Fitting a Helical Minibinder to a DinB-like Protein

A binding site that mixes oily side chains, tyrosine rings and charged groups poses a chemical problem: a partner must cover the nonpolar surface while compensating the polar groups it takes away from water. The site studied here, formed largely by helices of a DinB-like domain-containing protein from a Chthonomonadales bacterium, was of this kind. All structures and binding outcomes below were computed predictions, and none was measured experimentally.

Target sequence: MIDPIDVIVTDTRKAAETLAANLSAMPDDRQDWRPLDAGRSALDQVQECAVINDFCAAILRDRKTPEGWSYDSYKAECAKLDTPTKAVQALGEATERLAAAITAFPSDALEIEVKLPFGDDFRASFLRVILMPYYNMVYHTGQIAYIQTLYGDTQMHGM

Starting binder sequence: MSMKRFIELMDEMGQLRQQFKQATAELLKKVEEGEMTKEEAVIKIDRAFKKHMFKNMEEVEEEFLS

Here is the predicted structure of the unmutated complex.
Amino acid sequence: MIDPIDVIVTDTRKAAETLAANLSAMPDDRQDWRPLDAGRSALDQVQECAVINDFCAAILRDRKTPEGWSYDSYKAECAKLDTPTKAVQALGEATERLAAAITAFPSDALEIEVKLPFGDDFRASFLRVILMPYYNMVYHTGQIAYIQTLYGDTQMHGM
Amino acid sequence: MSMKRFIELMDEMGQLRQQFKQATAELLKKVEEGEMTKEEAVIKIDRAFKKHMFKNMEEVEEEFLS
């Protein structure tokens, strides 16, 4: 019998592989290029996904937001991943920690809510915390695909 | 839970990035033809992607908990 959690884990791993492949397919001078004045680079978006995957993994392990989290600490973690190679490696490692945390999470707690540090009284179910990394990675792969199209690359990239 | 529906939703989401890249190319043609600005095209594409993504996620949650 197929377990829906196994499908989520499989698709989450695939999304991380596809995201990494899309950054790696970009020319060296495009990987940190910021389209338009205010656009985010592809590298920036992979940094976010790596850090968010670990953040969600920690919430699932401890059933609470990590102590000491702030927007400043988040930015500092992203800044450590300052090359595409570092960001891709961190993404892969964070995704495996996330997959383990999702697999270990008890199914009878999926509807329980946790407070997230994104404003006053912002709450999400643990099911939402399990799902958000996948959707975040698919979204950012779509944004990176848009950046590729801006410089003329219309090929589909992915593993 | 409808396992068939759950798998359909996950598959639909997995294919969305290809559709997004195709839609981007089509909107850039309209920018070249003067029908919209690059800024308008970016906003339109981003809004459409987010709308489909959040709808898909909500439907997956509903199937999971039903």

The 66-residue binder laid two helices across the site. The first ran from target Pro4 past Tyr134 to Leu150, and the second returned over target Tyr146, Tyr139 and Tyr135 to Leu127. Each step made one or more replacements in the best binder so far, called the reference, and was judged against it.

Step 1. As modelled, T24S+M53Y+E61R was a large loss for binding. In the reference, binder Thr24 touched target Tyr146 and Thr149, binder Met53 lay against target Tyr135 and Tyr139, and binder Glu61 formed a salt bridge with target Arg128. The variant could not be placed reliably, so its contacts were unknown. Repulsion between arginines and crowding among tyrosines were both plausible, but neither was isolated. The starting design remained the reference.

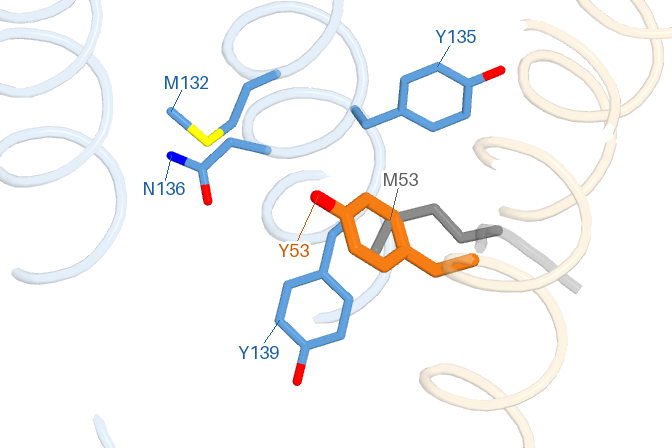
M53Y is shown near target Met132, Tyr135, Asn136 and Tyr139, with the old side chain gray, the new one orange and target residues blue. The close-ups each come from a single predicted structure, whose polar contacts are dashed; the text follows the consensus of the predictions, so the two can differ.

Step 2. Adding V42F to the binder was predicted to make binding tighter. The valine, on the second helix, had reached only target Tyr146, whereas phenylalanine also reached target Leu36 and Gln143. The larger ring probably covered surface that the short, branched side chain had left open. Farther away, binder Ile7 gained contact with target Val7. This variant became the reference.

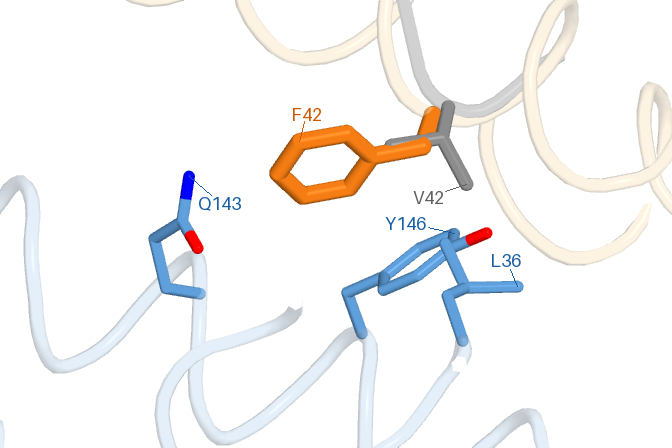
V42F is shown with target Leu36, Gln143 and Tyr146.

Step 3. Under K21L+L28Y, the computed affinity moved sharply downward. Lys21, on the binder's first helix, had hydrogen-bonded to target Gln148 and the backbone of target Asp153 and Gln155. Leucine still touched target Ala145 and Met156 but had no amino group to donate those bonds. Tyrosine at binder position 28 kept target Thr149 and lost Leu150. The missing hydrogen bonds seemed the likelier cause, although the replacements were not tested separately. Both were discarded.

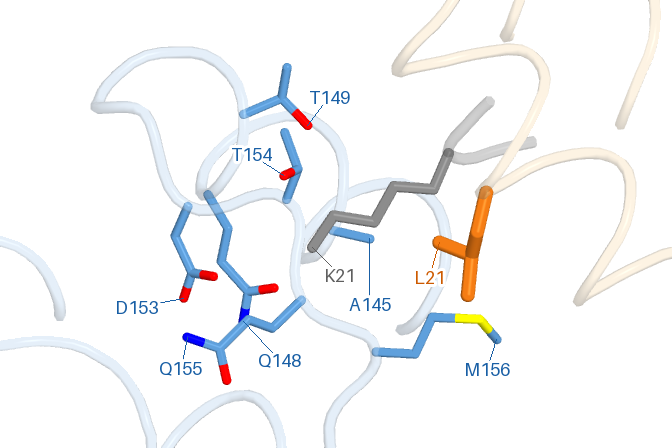
K21L is shown with target Ala145, Gln148, Asp153, Gln155 and Met156.

Step 4. The prediction was that Q18L+L65P greatly weakened binding. Binder Gln18 had rested on target Met156, and binder Leu65, at the end of the second helix, on target Glu111 and Leu127. No trustworthy arrangement of the new complex emerged. Proline may have disturbed the last helical turn or removed useful packing, but the replacement at position 18 could also have contributed. The reference stood.

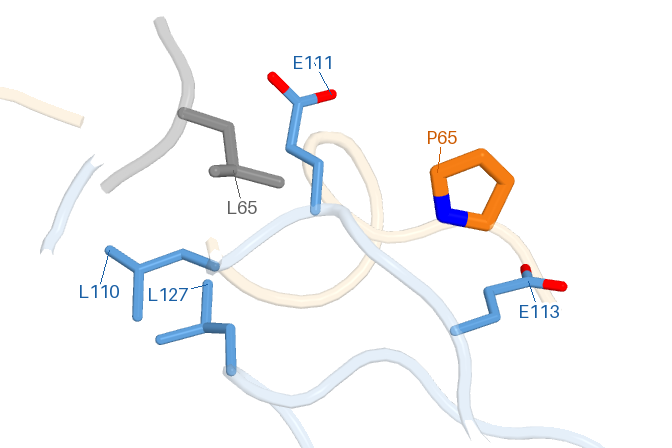
L65P is shown on the earlier design's pose, with target Leu110, Glu111, Glu113 and Leu127.

Step 5. M13A+T24S improved predicted binding. Both replacements shortened side chains on the first helix. Binder Ala13 kept target Tyr134 and Tyr135 but gave up Val138, while binder Ser24 kept target Tyr146 but gave up Thr149. The backbone of binder Gly14 now hydrogen-bonded to target Tyr134, and binder Met10 and Phe20 reached target Ile8 and Tyr146, respectively. Smaller side chains may have let the helix settle closer, outweighing losses that included the bond from binder Asp46 to target Gln143. The pair was carried forward.

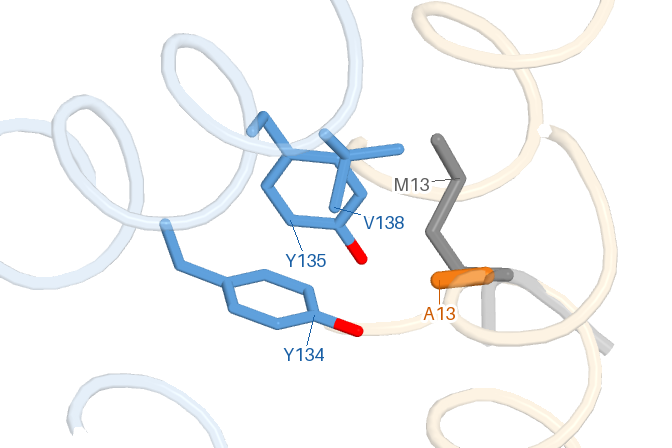
M13A is shown with target Tyr134, Tyr135 and Val138.

Step 6. In the calculation, R17M+F64Y was a non-event for binding. Methionine at binder position 17 lost arginine's hydrogen bonds to the backbone of target His157 and Gly158, and traded target Met156 for Val138. Tyrosine at binder position 64 kept all of phenylalanine's nonpolar partners: target Pro4, Ile5, Ile8, Leu110 and Leu127. The arginine's bonds were apparently dispensable or offset by other changes. Neither replacement was kept.

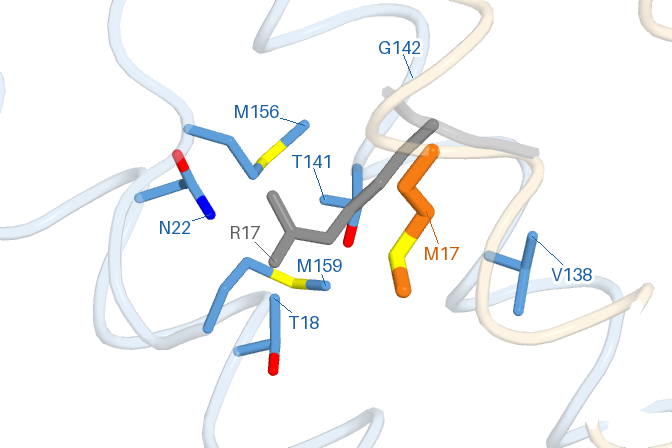
R17M is shown with target Thr18, Val138, Thr141, Met156 and Met159.

Step 7. Introducing Q22E was expected to make binding no different. Neither glutamine nor glutamate at this position on the first helix made lasting contact with the target, so the new charge presumably had little to attract or repel. The reference was unchanged.

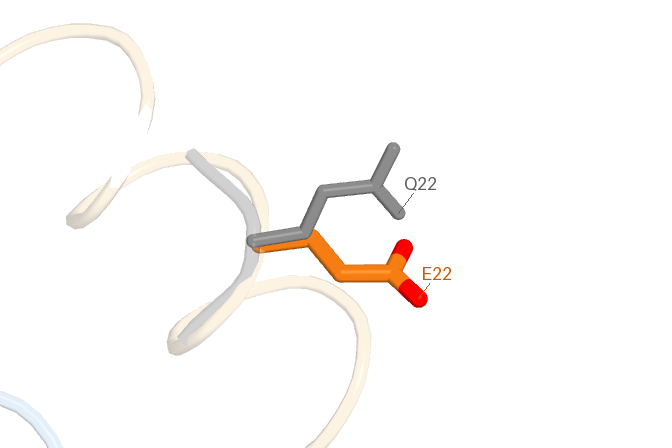
Q22E is shown, with no target residue near enough to draw.

Step 8. With D46Y+F49N, the modelled affinity fell steeply. In the middle of the second helix, binder Asp46 had hydrogen-bonded to target Tyr139, and binder Phe49 had covered target Val138, Tyr139 and Gly142. The new tyrosine and asparagine each merely touched Tyr139. Because glycine has no side chain, it leaves a hollow on a helix that a ring can cover, and asparagine was probably too small for this role. The lost cover, the lost bond or both could have been responsible, and the pair was rejected.

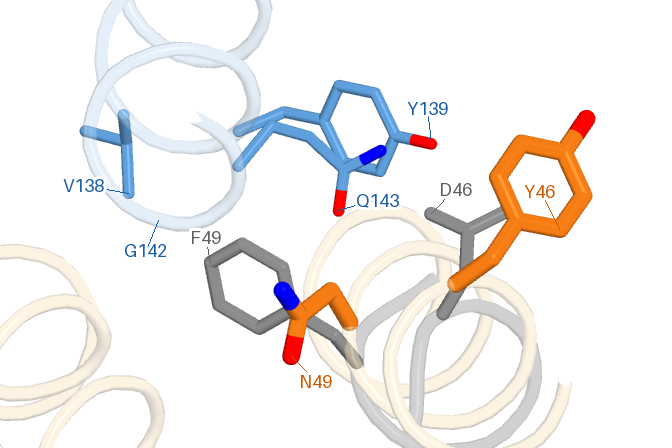
D46Y and F49N are shown with target Val138, Tyr139, Gly142 and Gln143.

Step 9. The expectation was that L65F left binding unchanged. Near the binder's C terminus, phenylalanine retained target Glu111 and Leu127 and added Leu110, but neighboring binder Phe64 lost target Ile8. The extra bulk seemed to redistribute the packing without improving it, and leucine stayed.

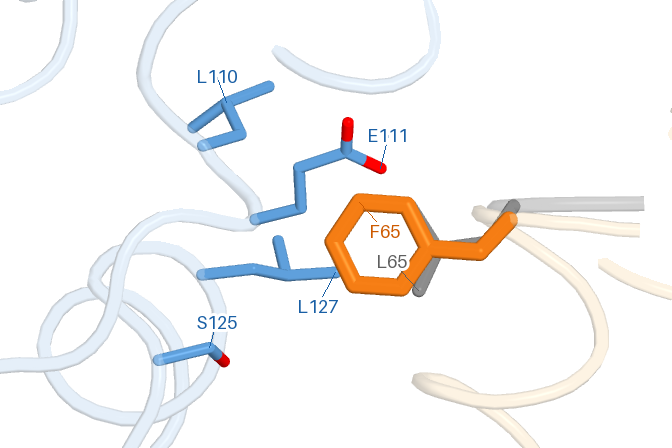
L65F is shown with target Leu110, Glu111, Ser125 and Leu127.

Step 10. E58R had no appreciable effect on predicted binding. Glu58, on the binder's second helix, had only grazed target Arg128, and arginine found no steady partner. The position was probably too peripheral for a charge reversal to matter. The replacement was not retained.

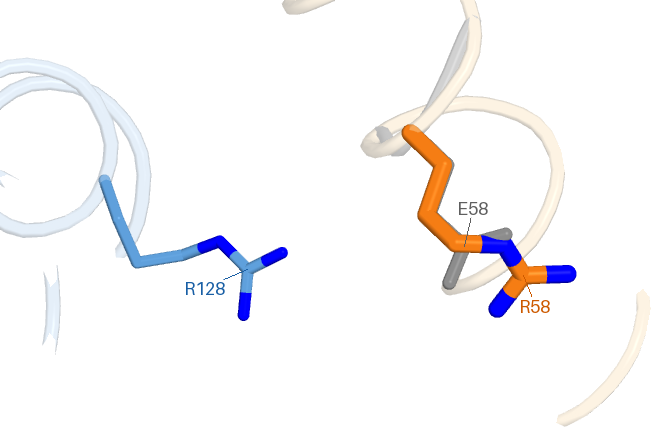
E58R is shown with target Arg128.

Step 11. As computed, E58K+E61D+F64L was neutral for binding. Binder Lys58 made no stable contact. Binder Asp61 lost glutamate's packing but preserved the salt bridge to target Arg128, while binder Leu64 held only target Pro4 and Leu127 from the patch that phenylalanine had covered. The bond from binder Gly14 to target Tyr134 also disappeared. Keeping the charge pair may have helped, but the contacts did not explain why these losses cost so little. The reference stood.

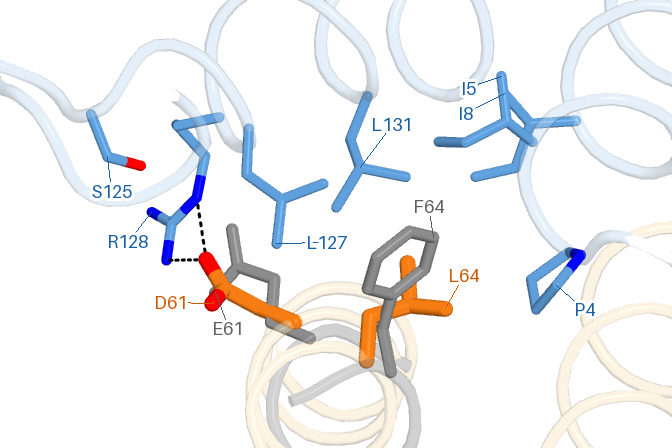
E61D and F64L are shown with target Pro4, Ile5, Ile8, Leu127, Arg128 and Leu131.

Step 12. Adding R17W+Q18P+M53V was predicted to tighten binding. Binder Trp17 gave up arginine's bonds to the target backbone, kept target Thr18 and Thr141, and gained Ala145 and Met159. Binder Pro18 touched target Met159 as well as Met156. On the second helix, the smaller Val53 kept target Tyr135 and released Tyr139, while binder Phe54 gained target Tyr135 and binder Asp46 regained its bond to target Gln143. The broad indole ring plausibly suited the nearby methyl groups and methionine, but no single replacement could be credited. All three entered the reference.

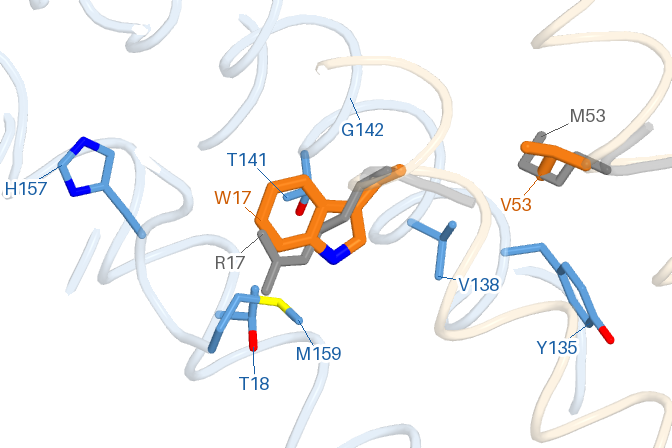
R17W and M53V are shown with target Thr18, Tyr135, Val138, Thr141 and Met159.

Step 13. Under I7L, the computed affinity hardly moved. Both isomers touched target Val7 from the early part of the first helix, although binder Met10 lost target Ile8 in the variant. This contact seemed indifferent to where the side chain branched. Isoleucine was retained.

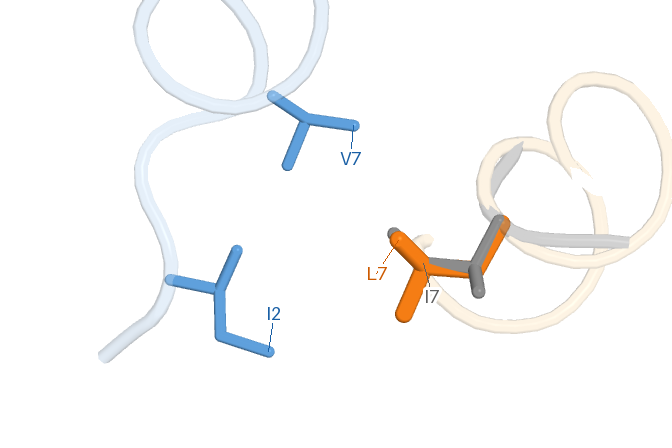
I7L is shown with target Ile2 and Val7.

Step 14. The prediction was that F49H left binding much as it was. Histidine preserved phenylalanine's contacts with target Tyr139 and Gly142 and added a hydrogen bond to the backbone of that tyrosine. Unlike the asparagine of step 8, it still offered a flat ring, and its new bond may only have repaid the cost of taking a polar group out of water. The reference kept phenylalanine.

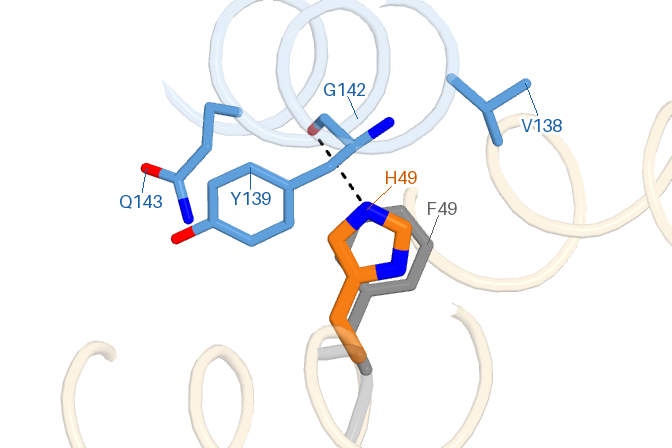
F49H is shown with target Val138, Tyr139, Gly142 and Gln143.

Step 15. P18Q+K38E had essentially no effect on modelled binding. Restored binder Gln18 touched target Met156 and Met159, just as proline had. Binder Glu38, early in the second helix, rested on target Leu36 and Leu150, which lysine had only brushed. The result suggested that proline had not been essential to the gain in step 12. Neither replacement was adopted.

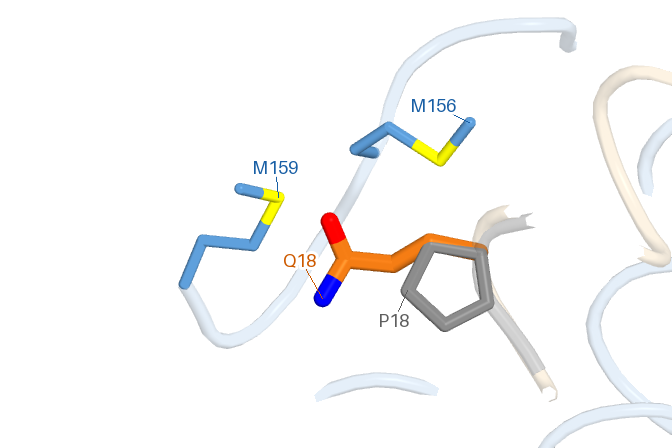
P18Q is shown with target Met156 and Met159.

Step 16. By prediction, F42M+F54L+E61K was a heavy loss for binding. Along the second helix, binder Met42 lost target Gln143, and binder Leu54 lost target Tyr135 and Tyr139. Binder Lys61 lacked glutamate's salt bridge to target Arg128 and its hydrogen bond to target Ser125, and scarcely reached the surface. As in step 1, a positive charge at position 61 accompanied a large loss, but removing two aromatic rings could also have mattered. The variant was discarded.

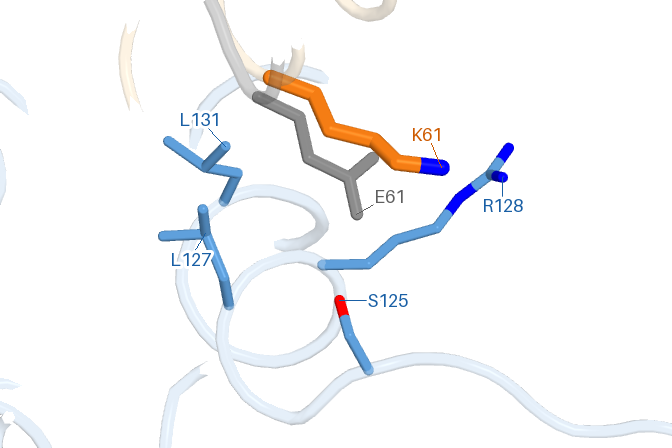
E61K is shown with target Ser125, Leu127, Arg128 and Leu131.

Step 17. Combining F49H+F64Y was expected to make binding no different. Binder His49 again covered target Tyr139 and Gly142 and bonded to the tyrosine's backbone, while binder Tyr64 occupied the same nonpolar patch as phenylalanine. Both sites apparently accepted a more polar ring without rewarding it, and the reference was unchanged.

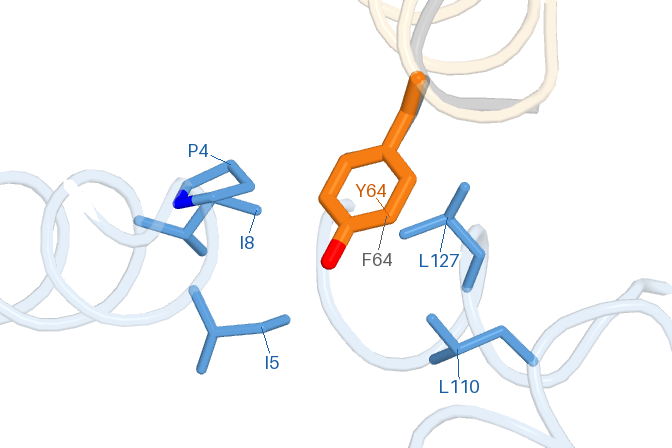
F64Y is shown with target Pro4, Ile5, Ile8, Leu110 and Leu127.

The best design was therefore the reference established in step 12, carrying M13A+R17W+Q18P+T24S+V42F+M53V. It was predicted to bind far better than the starting design, and its interface was modelled with confidence.

Final binder sequence: MSMKRFIELMDEAGQLWPQFKQASAELLKKVEEGEMTKEEAFIKIDRAFKKHVFKNMEEVEEEFLS

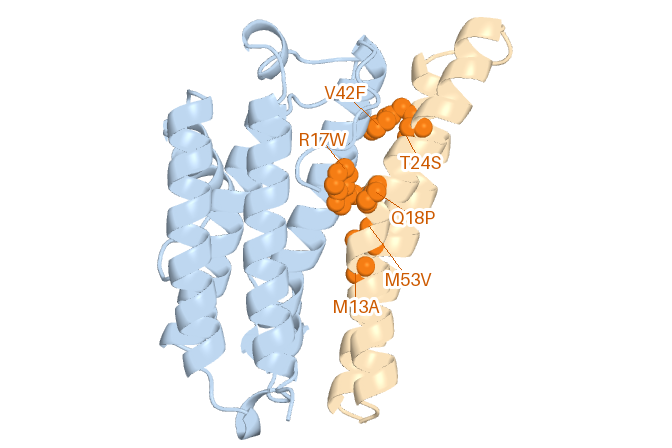
The final complex is shown with the target pale blue, the binder pale orange and the side chains that differ from the start as orange spheres.

The predictions favored a binder that combined aromatic cover with a few polar anchors. The clearest evidence supported phenylalanine at binder position 42, against target Leu36, Gln143 and Tyr146. A flat ring, either phenylalanine or histidine, suited binder position 49 over target Gly142. Other gains came in groups: alanine at binder position 13 with serine at 24, and tryptophan at 17 with valine at 53 and an apparently optional proline at 18. Large side chains thus seemed useful where they could reach more surface, and smaller ones at several positions directly facing the target's tyrosines. Binder positions 7, 22, 38, 58, 64 and 65 tolerated some variation without benefit.

The favored polar anchors were lysine at binder position 21 for target Gln148 and the following loop, aspartate at binder position 46 for target Tyr139 and Gln143, and an acidic side chain at binder position 61 for target Arg128. The changes to avoid, each inferred from combined replacements, were a positive charge at 61, a nonpolar residue at 21, tyrosine at 46 with asparagine at 49, removal of the rings at 42 and 54, and proline at 65.